Scientist: The target is a HIT domain-containing protein from Actinomycetes: MTEQDERSVFTRIIAGEIPADVVYDGERLIAFKDIAPQAPVHLLVVPKTEQYRDVVELAAGDPGLLAELVATAKSLAAVYADGDFRLIFNTGANAGQTVFHVHAHVLGTPAGGLEEGSLAKK

The starting nanobody is: QLQLVESGGGLVQAGGSMRLSCAASGFSKTDVIGWHRQAPGKQRELVAKIIGLGTYYDDSVKGRFTISRDNTKNTVYLQMNSLKVEDTAVYYCAAFRPGPGPPEEYWGQGTQVTVSS

Computed backbone of the complex, before any changes:
Amino acid sequence: MTEQDERSVFTRIIAGEIPADVVYDGERLIAFKDIAPQAPVHLLVVPKTEQYRDVVELAAGDPGLLAELVATAKSLAAVYADGDFRLIFNTGANAGQTVFHVHAHVLGTPAGGLEEGSLAKK
Amino acid sequence: QLQLVESGGGLVQAGGSMRLSCAASGFSKTDVIGWHRQAPGKQRELVAKIIGLGTYYDDSVKGRFTISRDNTKNTVYLQMNSLKVEDTAVYYCAAFRPGPGPPEEYWGQGTQVTVSS
Repeated sequence: MTEQDERSVFTRIIAGEIPADVVYDGERLIAFKDIAPQAPVHLLVVPKTEQYRDVVELAAGDPGLLAELVATAKSLAAVYADGDFRLIFNTGANAGQTVFHVHAHVLGTPAGGLEEGSLAKK
Repeated sequence: QLQLVESGGGLVQAGGSMRLSCAASGFSKTDVIGWHRQAPGKQRELVAKIIGLGTYYDDSVKGRFTISRDNTKNTVYLQMNSLKVEDTAVYYCAAFRPGPGPPEEYWGQGTQVTVSS
């Protein structure tokens, strides 16, 4: 039987084993700053469960949690940016997904709008 | 209990300086705390806020105002330099808590700042 070492990096962050700049810690979701930001505000919003590998699985398996994720992303954009944001889910390795634990990128700015190139990042 | 209590306001001459304090008890590091102001006849507007490890300033005060936090005293400060008559307003300390919905908002009572020419 395999043990805990098969957990995603996000689960290890949730468990406090890997440090992160946490900006929201709720019952079912966590959010933290991306370590390689692609915009002045770049957050990750992550379901605490590992059950869903991507947004397609999340939408099918727990649409209420997806709705909560979207609402939390807006709330974070209102607090950390100017209220406007891009919400990005990468689905599949060829779309740049590297961690198969569903997560959303929230990109925004405190002011001045997002640069066009922010859409091209993973 | 969650509390925000402002102090330090008053009358100051243009070009002068003033420091506001906000005693902020019961708030966590994921709460965003900052200063807003409301001039007579205007809407309340953001002045400055502490965002995680960083800060944000409205363009009208950038370079003149500095927000800081003393975690040992649970106090957020607004240092206001080179004050202008246009800075006259009631200054509010506010905290915003993100969540799955509109952020929860917490407001202090406000402190009057009057800049005379």

All structures and binding effects here are computed predictions, not measurements.

What does S28T+I33M+P100A do to the binder? Pro100 in CDR3 rests against the target's Glu68, while Ser28 and Ile33 in CDR1 make no lasting contact.

Colleague: It is predicted to be deleterious, so the starting sequence remains the working design. The mutant cannot be placed reliably on the target. Losing proline's rigidity may loosen CDR3, but the other substitutions could also matter.

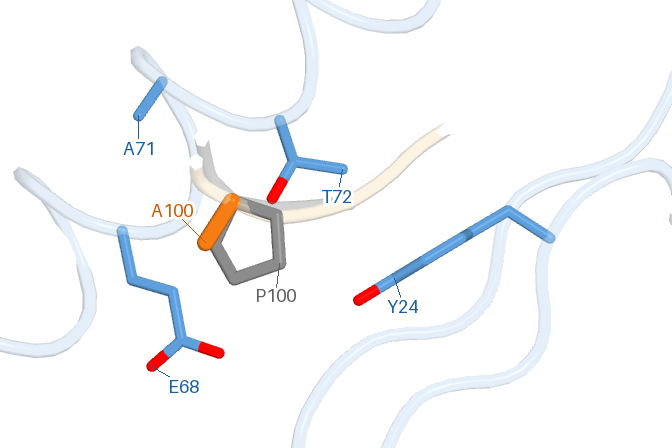
P100A is shown near target Glu68 and Thr72, with the old side chain gray, the new one orange and target residues blue. Each close-up shows one of several predicted models, with close polar atoms joined by dashes; the text goes by what most predictions agree on, which may be fewer bonds.

Scientist: And G52F+G99W? Gly52 in CDR2 grazes target Lys33 and Tyr80, and the binder's Gly99 backbone hydrogen-bonds to target Ser75.

Colleague: That pair is predicted to be strongly deleterious. No dependable binding arrangement emerges. Two large rings in place of glycines may crowd the interface or distort the loops.

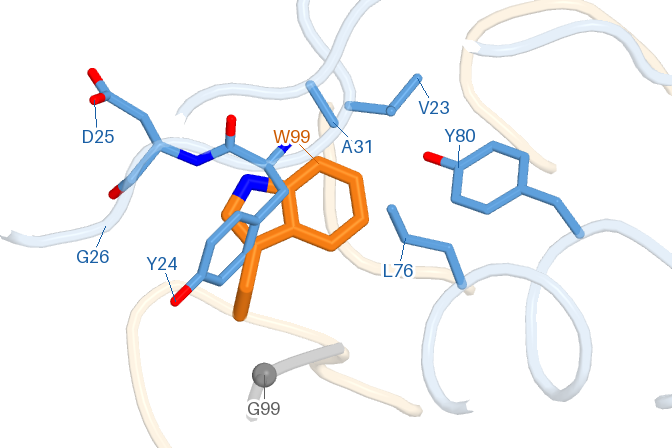
G99W is overlaid on the earlier design's pose, near target Tyr24, Leu76 and Tyr80.

Scientist: What about P100R+G101A+P103N, all in CDR3? Pro100 meets target Glu68, Gly101's backbone bonds to target Ser75, and Pro103 lies against target Ala78 and Val79.

Colleague: The predicted effect is strongly deleterious. The new contacts are uncertain, but removing two prolines and a glycine plausibly changes the loop shape that fits this target helix.

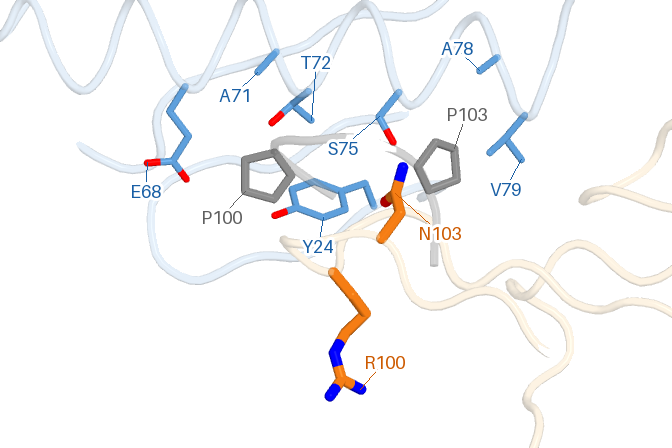
P103N and P100R are superimposed on the earlier pose, beside target Glu68, Ala78 and Val79.

Scientist: How does P100A+E104K fare? Of these binder residues, only Pro100 has a steady partner, target Glu68.

Colleague: It is predicted to be deleterious, with no reliable placement. Both mutants containing P100A lose ground, which suggests the proline is useful, though neither isolates it.

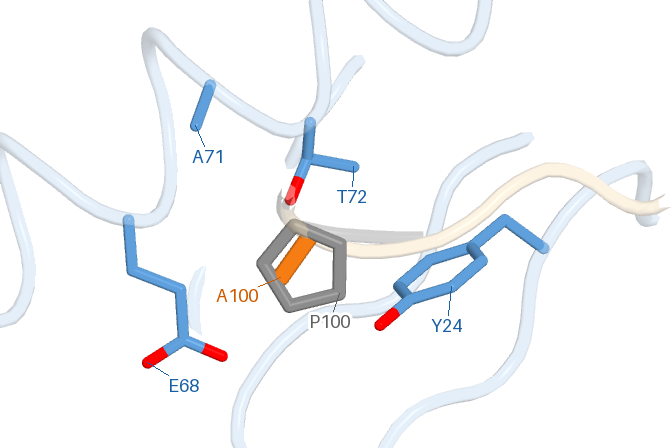
P100A appears with target Tyr24, Glu68, Ala71 and Thr72.

Scientist: Consider L53N+G99R. Leu53 in CDR2 leans on target Asp21, and binder Gly99 has its backbone bond to target Ser75.

Colleague: This mutant is predicted to be beneficial and becomes the working design. Its Arg99 keeps the backbone bond, while its Asn53 only brushes target Asp21 and Lys33. A polar amide may suit those charged neighbours better than leucine, but either substitution could explain the gain.

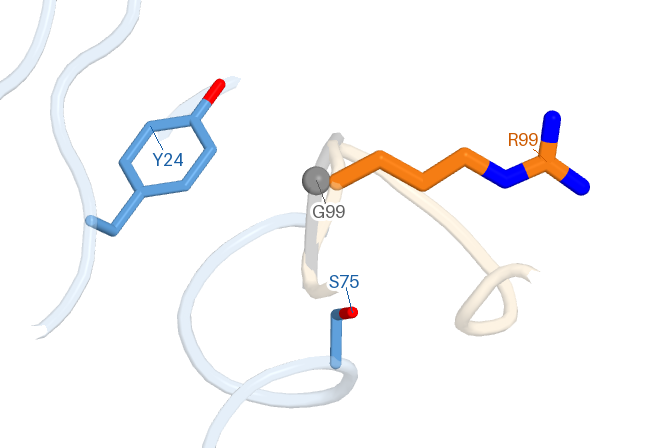
G99R is shown beside target Tyr24 and Ser75.

Scientist: What happens on adding S28R+P98I? Binder Ser28 has no stable partner, and Pro98 in CDR3 contacts target Leu76 and Val79.

Colleague: The pair is predicted to be beneficial, and both carry forward. Binder Ile98 keeps those contacts and also reaches target Tyr24 and Ser75. Its branched hydrophobic side chain probably fills the space between strand and helix better. Binder Arg28 gains no steady contact, though it may still contribute.

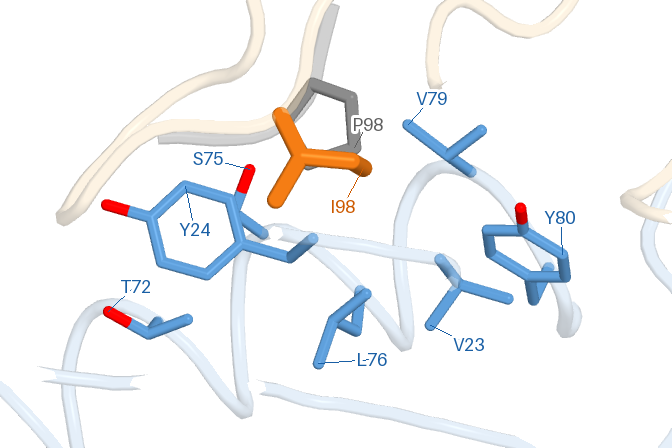
P98I sits among target Tyr24, Ser75, Leu76 and Val79.

Scientist: And V32K+T55Y? Val32 in CDR1 nestles against target Val79 and Tyr80, while Thr55 in CDR2 makes no regular contact.

Colleague: Together they are predicted to be strongly deleterious. Binder Lys32 retains only target Val79, and binder Tyr55 finds no partner. The binder's Lys49 and Phe96 lose their contacts with target Val79, and its Tyr56 leaves target Pro110. A charge probably fits poorly on this hydrophobic patch.

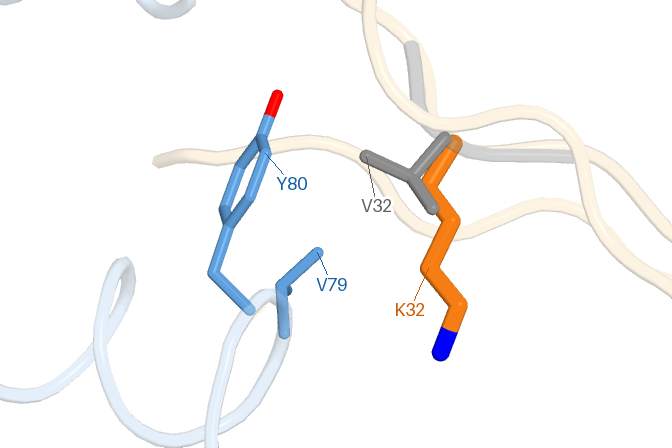
V32K is drawn with target Val79 and Tyr80.

Scientist: What of V32Q+P103I? Binder Val32 touches that same patch, and binder Pro103 now covers target Ser75, Ala78 and Val79.

Colleague: This is also predicted to be strongly deleterious. Binder Gln32 loses target Tyr80, and binder Ile103 loses target Ala78. The binder's Ile98 gains target Tyr80, but both it and neighbouring Gly101 let go of target Ser75. Polarity at position 32 and a shifted CDR3 may each cost something.

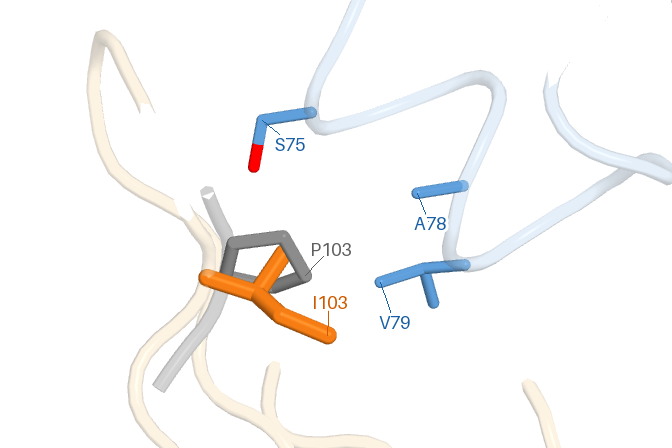
P103I faces target Ser75, Ala78 and Val79.

Scientist: How about I98V+G101L? Binder Ile98 spans target Tyr24, Ser75, Leu76 and Val79. The binder's Gly101 backbone bonds to target Ser75 and to the backbone of target Ala71.

Colleague: A strongly deleterious effect is predicted, and the binding geometry is unresolved. Valine may underfill the space at 98, while leucine may hinder the loop's close approach at 101.

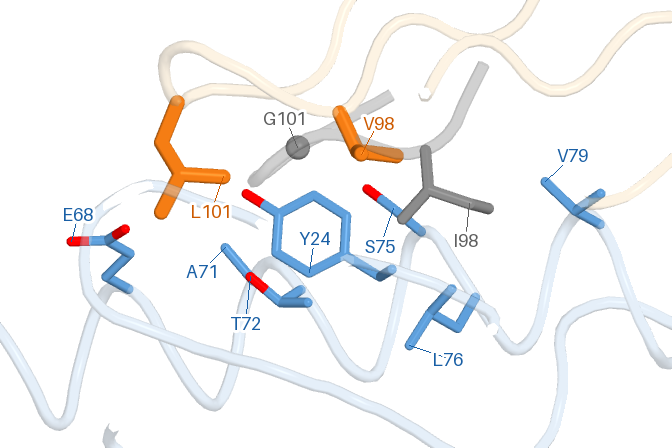
I98V and G101L are shown with target Tyr24, Ala71, Ser75 and Leu76.

Scientist: Take Y56A+R99G+P103T. Binder Tyr56 touches target Pro110 and hydrogen-bonds to the target's Ala111 backbone. In CDR3, Arg99's backbone bonds to target Ser75, and Pro103 rests on the same helix.

Colleague: These are predicted to be strongly deleterious. Without a trustworthy pose the cause is unclear, though the mutant gives up an aromatic side chain and probably makes CDR3 more flexible.

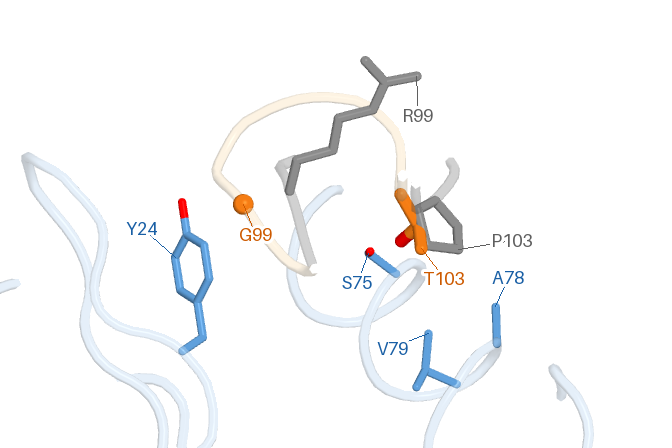
P103T and R99G are laid onto the earlier pose, near target Tyr24, Ser75 and Val79.

Scientist: What does K49Y+I51A+P102E do? In CDR2, Lys49 bonds to the target's Val79 backbone, while Ile51 touches target Tyr80 and bonds through its backbone to target Lys33. Binder Pro102 skims target Ser75.

Colleague: It is predicted to be beneficial, so all three join the working design. The binder's Ala51 keeps both interactions, its Tyr49 has no steady partner, and its Glu102 still only skims the target. Binder Tyr56 loses its packing against target Pro110, and binder Gly101 its bond to target Ser75. The contacts do not explain this gain.

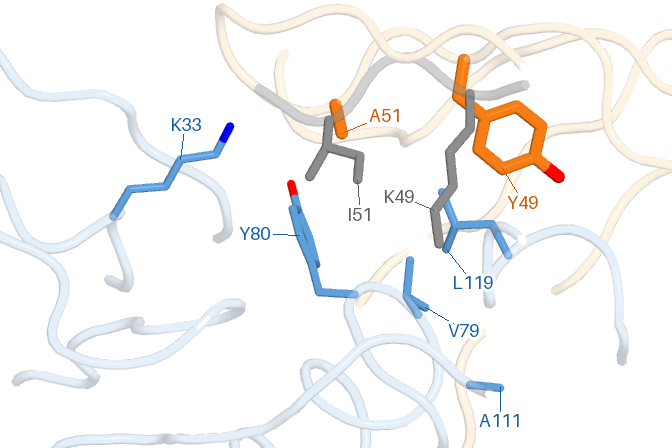
I51A and K49Y appear with target Lys33, Val79 and Tyr80.

Scientist: And Y49E+N53G? Binder Tyr49 has no partner, while binder Asn53 now lies against target Asp21 and forms a backbone hydrogen bond to it.

Colleague: The mutant is predicted to be deleterious. Its Gly53 keeps the bond but loses the packing, its Glu49 makes no lasting contact, and its Ala51 no longer bonds to target Lys33. A side chain at 53 may help seat CDR2.

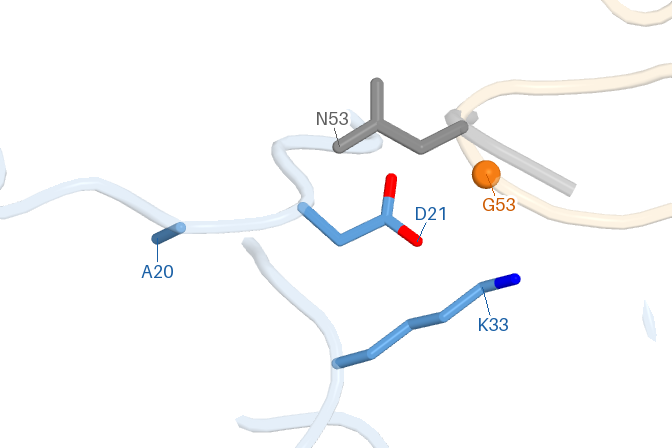
N53G is shown near target Ala20, Asp21 and Lys33.

Scientist: What about T30V+I98W? Thr30 in CDR1 lies along target Val22, Val23 and Tyr24, and binder Ile98 sits between that tyrosine and the helix.

Colleague: The combination is predicted to be strongly deleterious, with no convincing placement. Tryptophan may be too large for the space isoleucine fills, though losing threonine's hydroxyl could matter too.

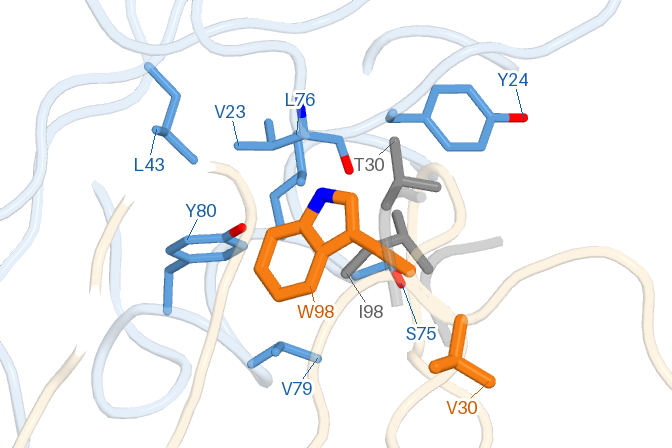
I98W and T30V are overlaid on the earlier pose, among target Val23, Tyr24, Leu76 and Tyr80.

Scientist: How does G54D+P103S compare? Binder Gly54 lightly touches target Asp21 and Lys33, and binder Pro103 covers target Ser75, Ala78 and Val79.

Colleague: It is predicted to be strongly deleterious. Binder Asp54 forms a salt bridge with target Lys33, and the binder's Tyr49 and Tyr56 reach target Leu114 and Glu115, respectively. But binder Ser103 only grazes target Val79, and binder Val32 leaves target Val79 and Tyr80. The new contacts apparently cannot make up for the lost hydrophobic packing.

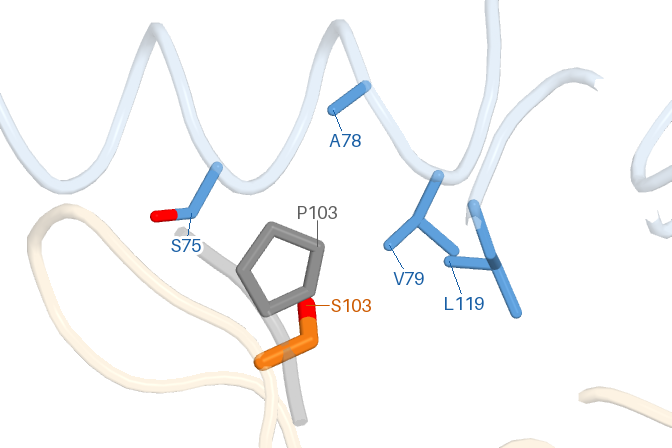
P103S is drawn with target Ser75, Ala78, Val79 and Leu119.

Scientist: Consider Y49K+A51Y+P103V. The binder's Tyr49 lacks a steady contact, its Ala51 meets target Lys33 and Tyr80, and its Pro103 lies on the helix.

Colleague: Here the predicted effect is deleterious. Binder Lys49 regains its bond to the target's Val79 backbone, binder Tyr51 adds packing against target Lys33, and CDR3 gains backbone bonds to target Ser75. Yet binder Val103 misses target Ala78, so proline's fit may matter more than the added contacts.

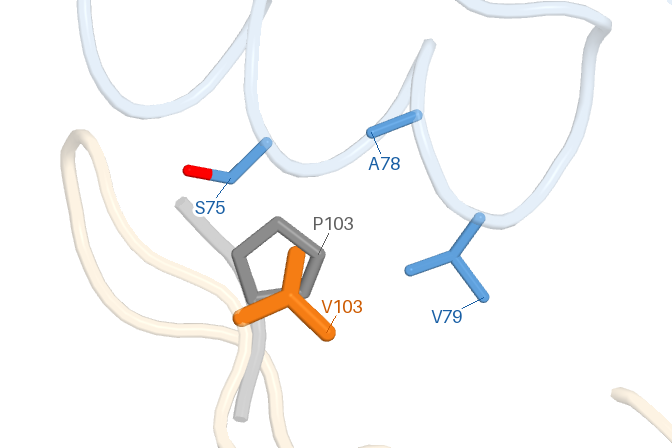
P103V lies beside target Ser75, Ala78 and Val79.

Scientist: And Y49F+P103V, replacing the same unengaged tyrosine and helix-facing proline?

Colleague: That too is predicted to be deleterious. The binder's Phe49 and Phe96 pick up target Leu119, but Phe96 leaves target Val79. Binder Val103 again misses target Ala78, which casts suspicion on P103V without isolating it.

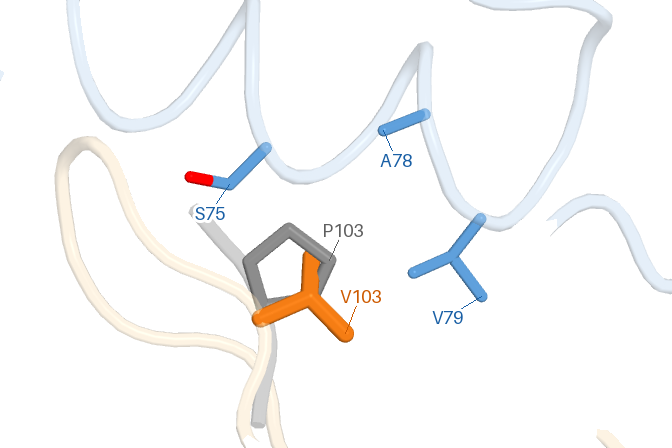
This mutant's P103V is shown against target Ser75, Ala78 and Val79.

Scientist: What follows from N53Y+G101A? Binder Asn53 touches and bonds to target Asp21, and binder Gly101 pairs backbone to backbone with target Ala71.

Colleague: They are predicted to be deleterious. Binder Ala101 keeps its bond. Binder Tyr53 spreads over target Asp21, Val23, Lys33 and Tyr80 but loses its backbone bond, as does binder Ala51, and binder Thr30 slips off target Tyr24. The bulky ring may displace its neighbours.

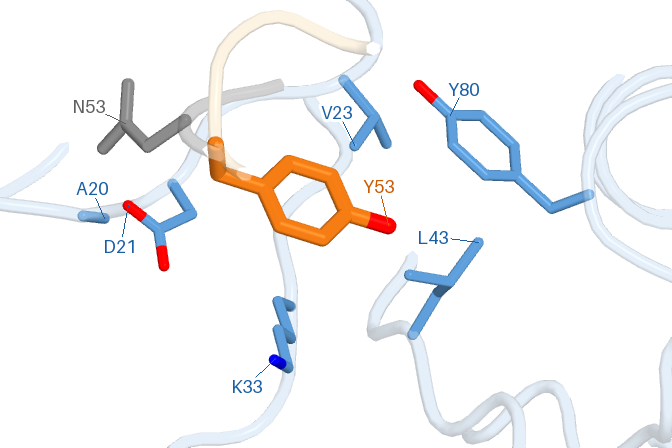
N53Y appears among target Asp21, Val23, Lys33 and Tyr80.

Scientist: And Y49L+G101K? Binder Tyr49 has no regular partner, and binder Gly101 has that bond to target Ala71.

Colleague: This pair is predicted to be deleterious. Binder Leu49 just brushes target Leu114, and binder Lys101 preserves the bond, so the contacts offer little explanation. Glycine may simply adopt this loop shape more easily.

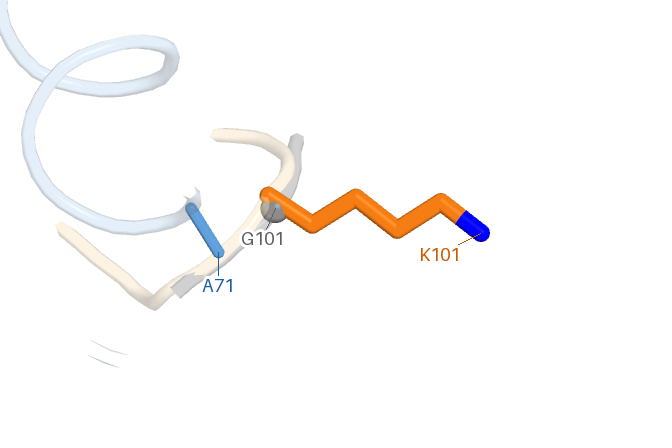
G101K is shown next to target Ala71.

Scientist: Which design is best overall?

Colleague: The working design carrying S28R+K49Y+I51A+L53N+P98I+G99R+P102E. It is predicted to be far better than the start, with moderate confidence in its modelled interface.

Its sequence is: QLQLVESGGGLVQAGGSMRLSCAASGFRKTDVIGWHRQAPGKQRELVAYIAGNGTYYDDSVKGRFTISRDNTKNTVYLQMNSLKVEDTAVYYCAAFRIRPGEPEEYWGQGTQVTVSS

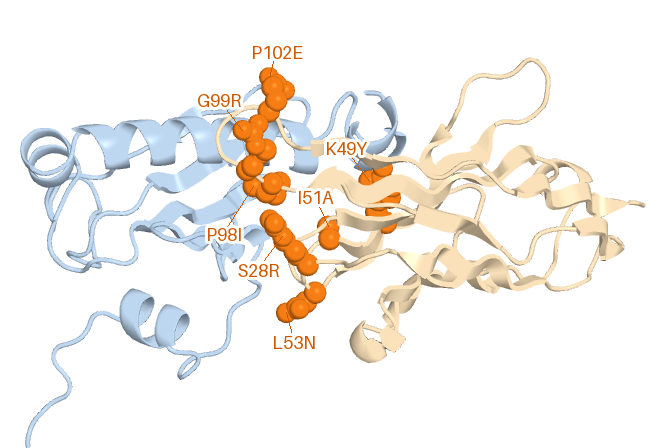
The whole final complex shows the target in pale blue and the binder in pale orange, with side chains that differ from the start as orange spheres.

Scientist: So what does this target want from a binder?

Colleague: The predictions favor moderately sized hydrophobic side chains against the target helix from Ser75 to Tyr80. On the binder, that means Val32, Pro103 and Ile98, which also reaches target Tyr24, supported by the Phe96 ring. They also favor preserving CDR3's shape, with Pro100 against target Glu68 and backbone bonds from Arg99 and Gly101 to target Ser75 and Ala71.

Nearby, compact binder residues are preferred: Thr30 along target Val22 to Tyr24, Ala51 at target Lys33 and Tyr80, and polar Asn53 at target Asp21.

Every mutant combines substitutions, so these individual preferences are inferences. With that caution, the predictions argue against long polar side chains at binder position 32, tryptophan at 98 or 99, replacing Pro100, Gly101 or Pro103, and gaining peripheral contacts at the expense of packing on the helix.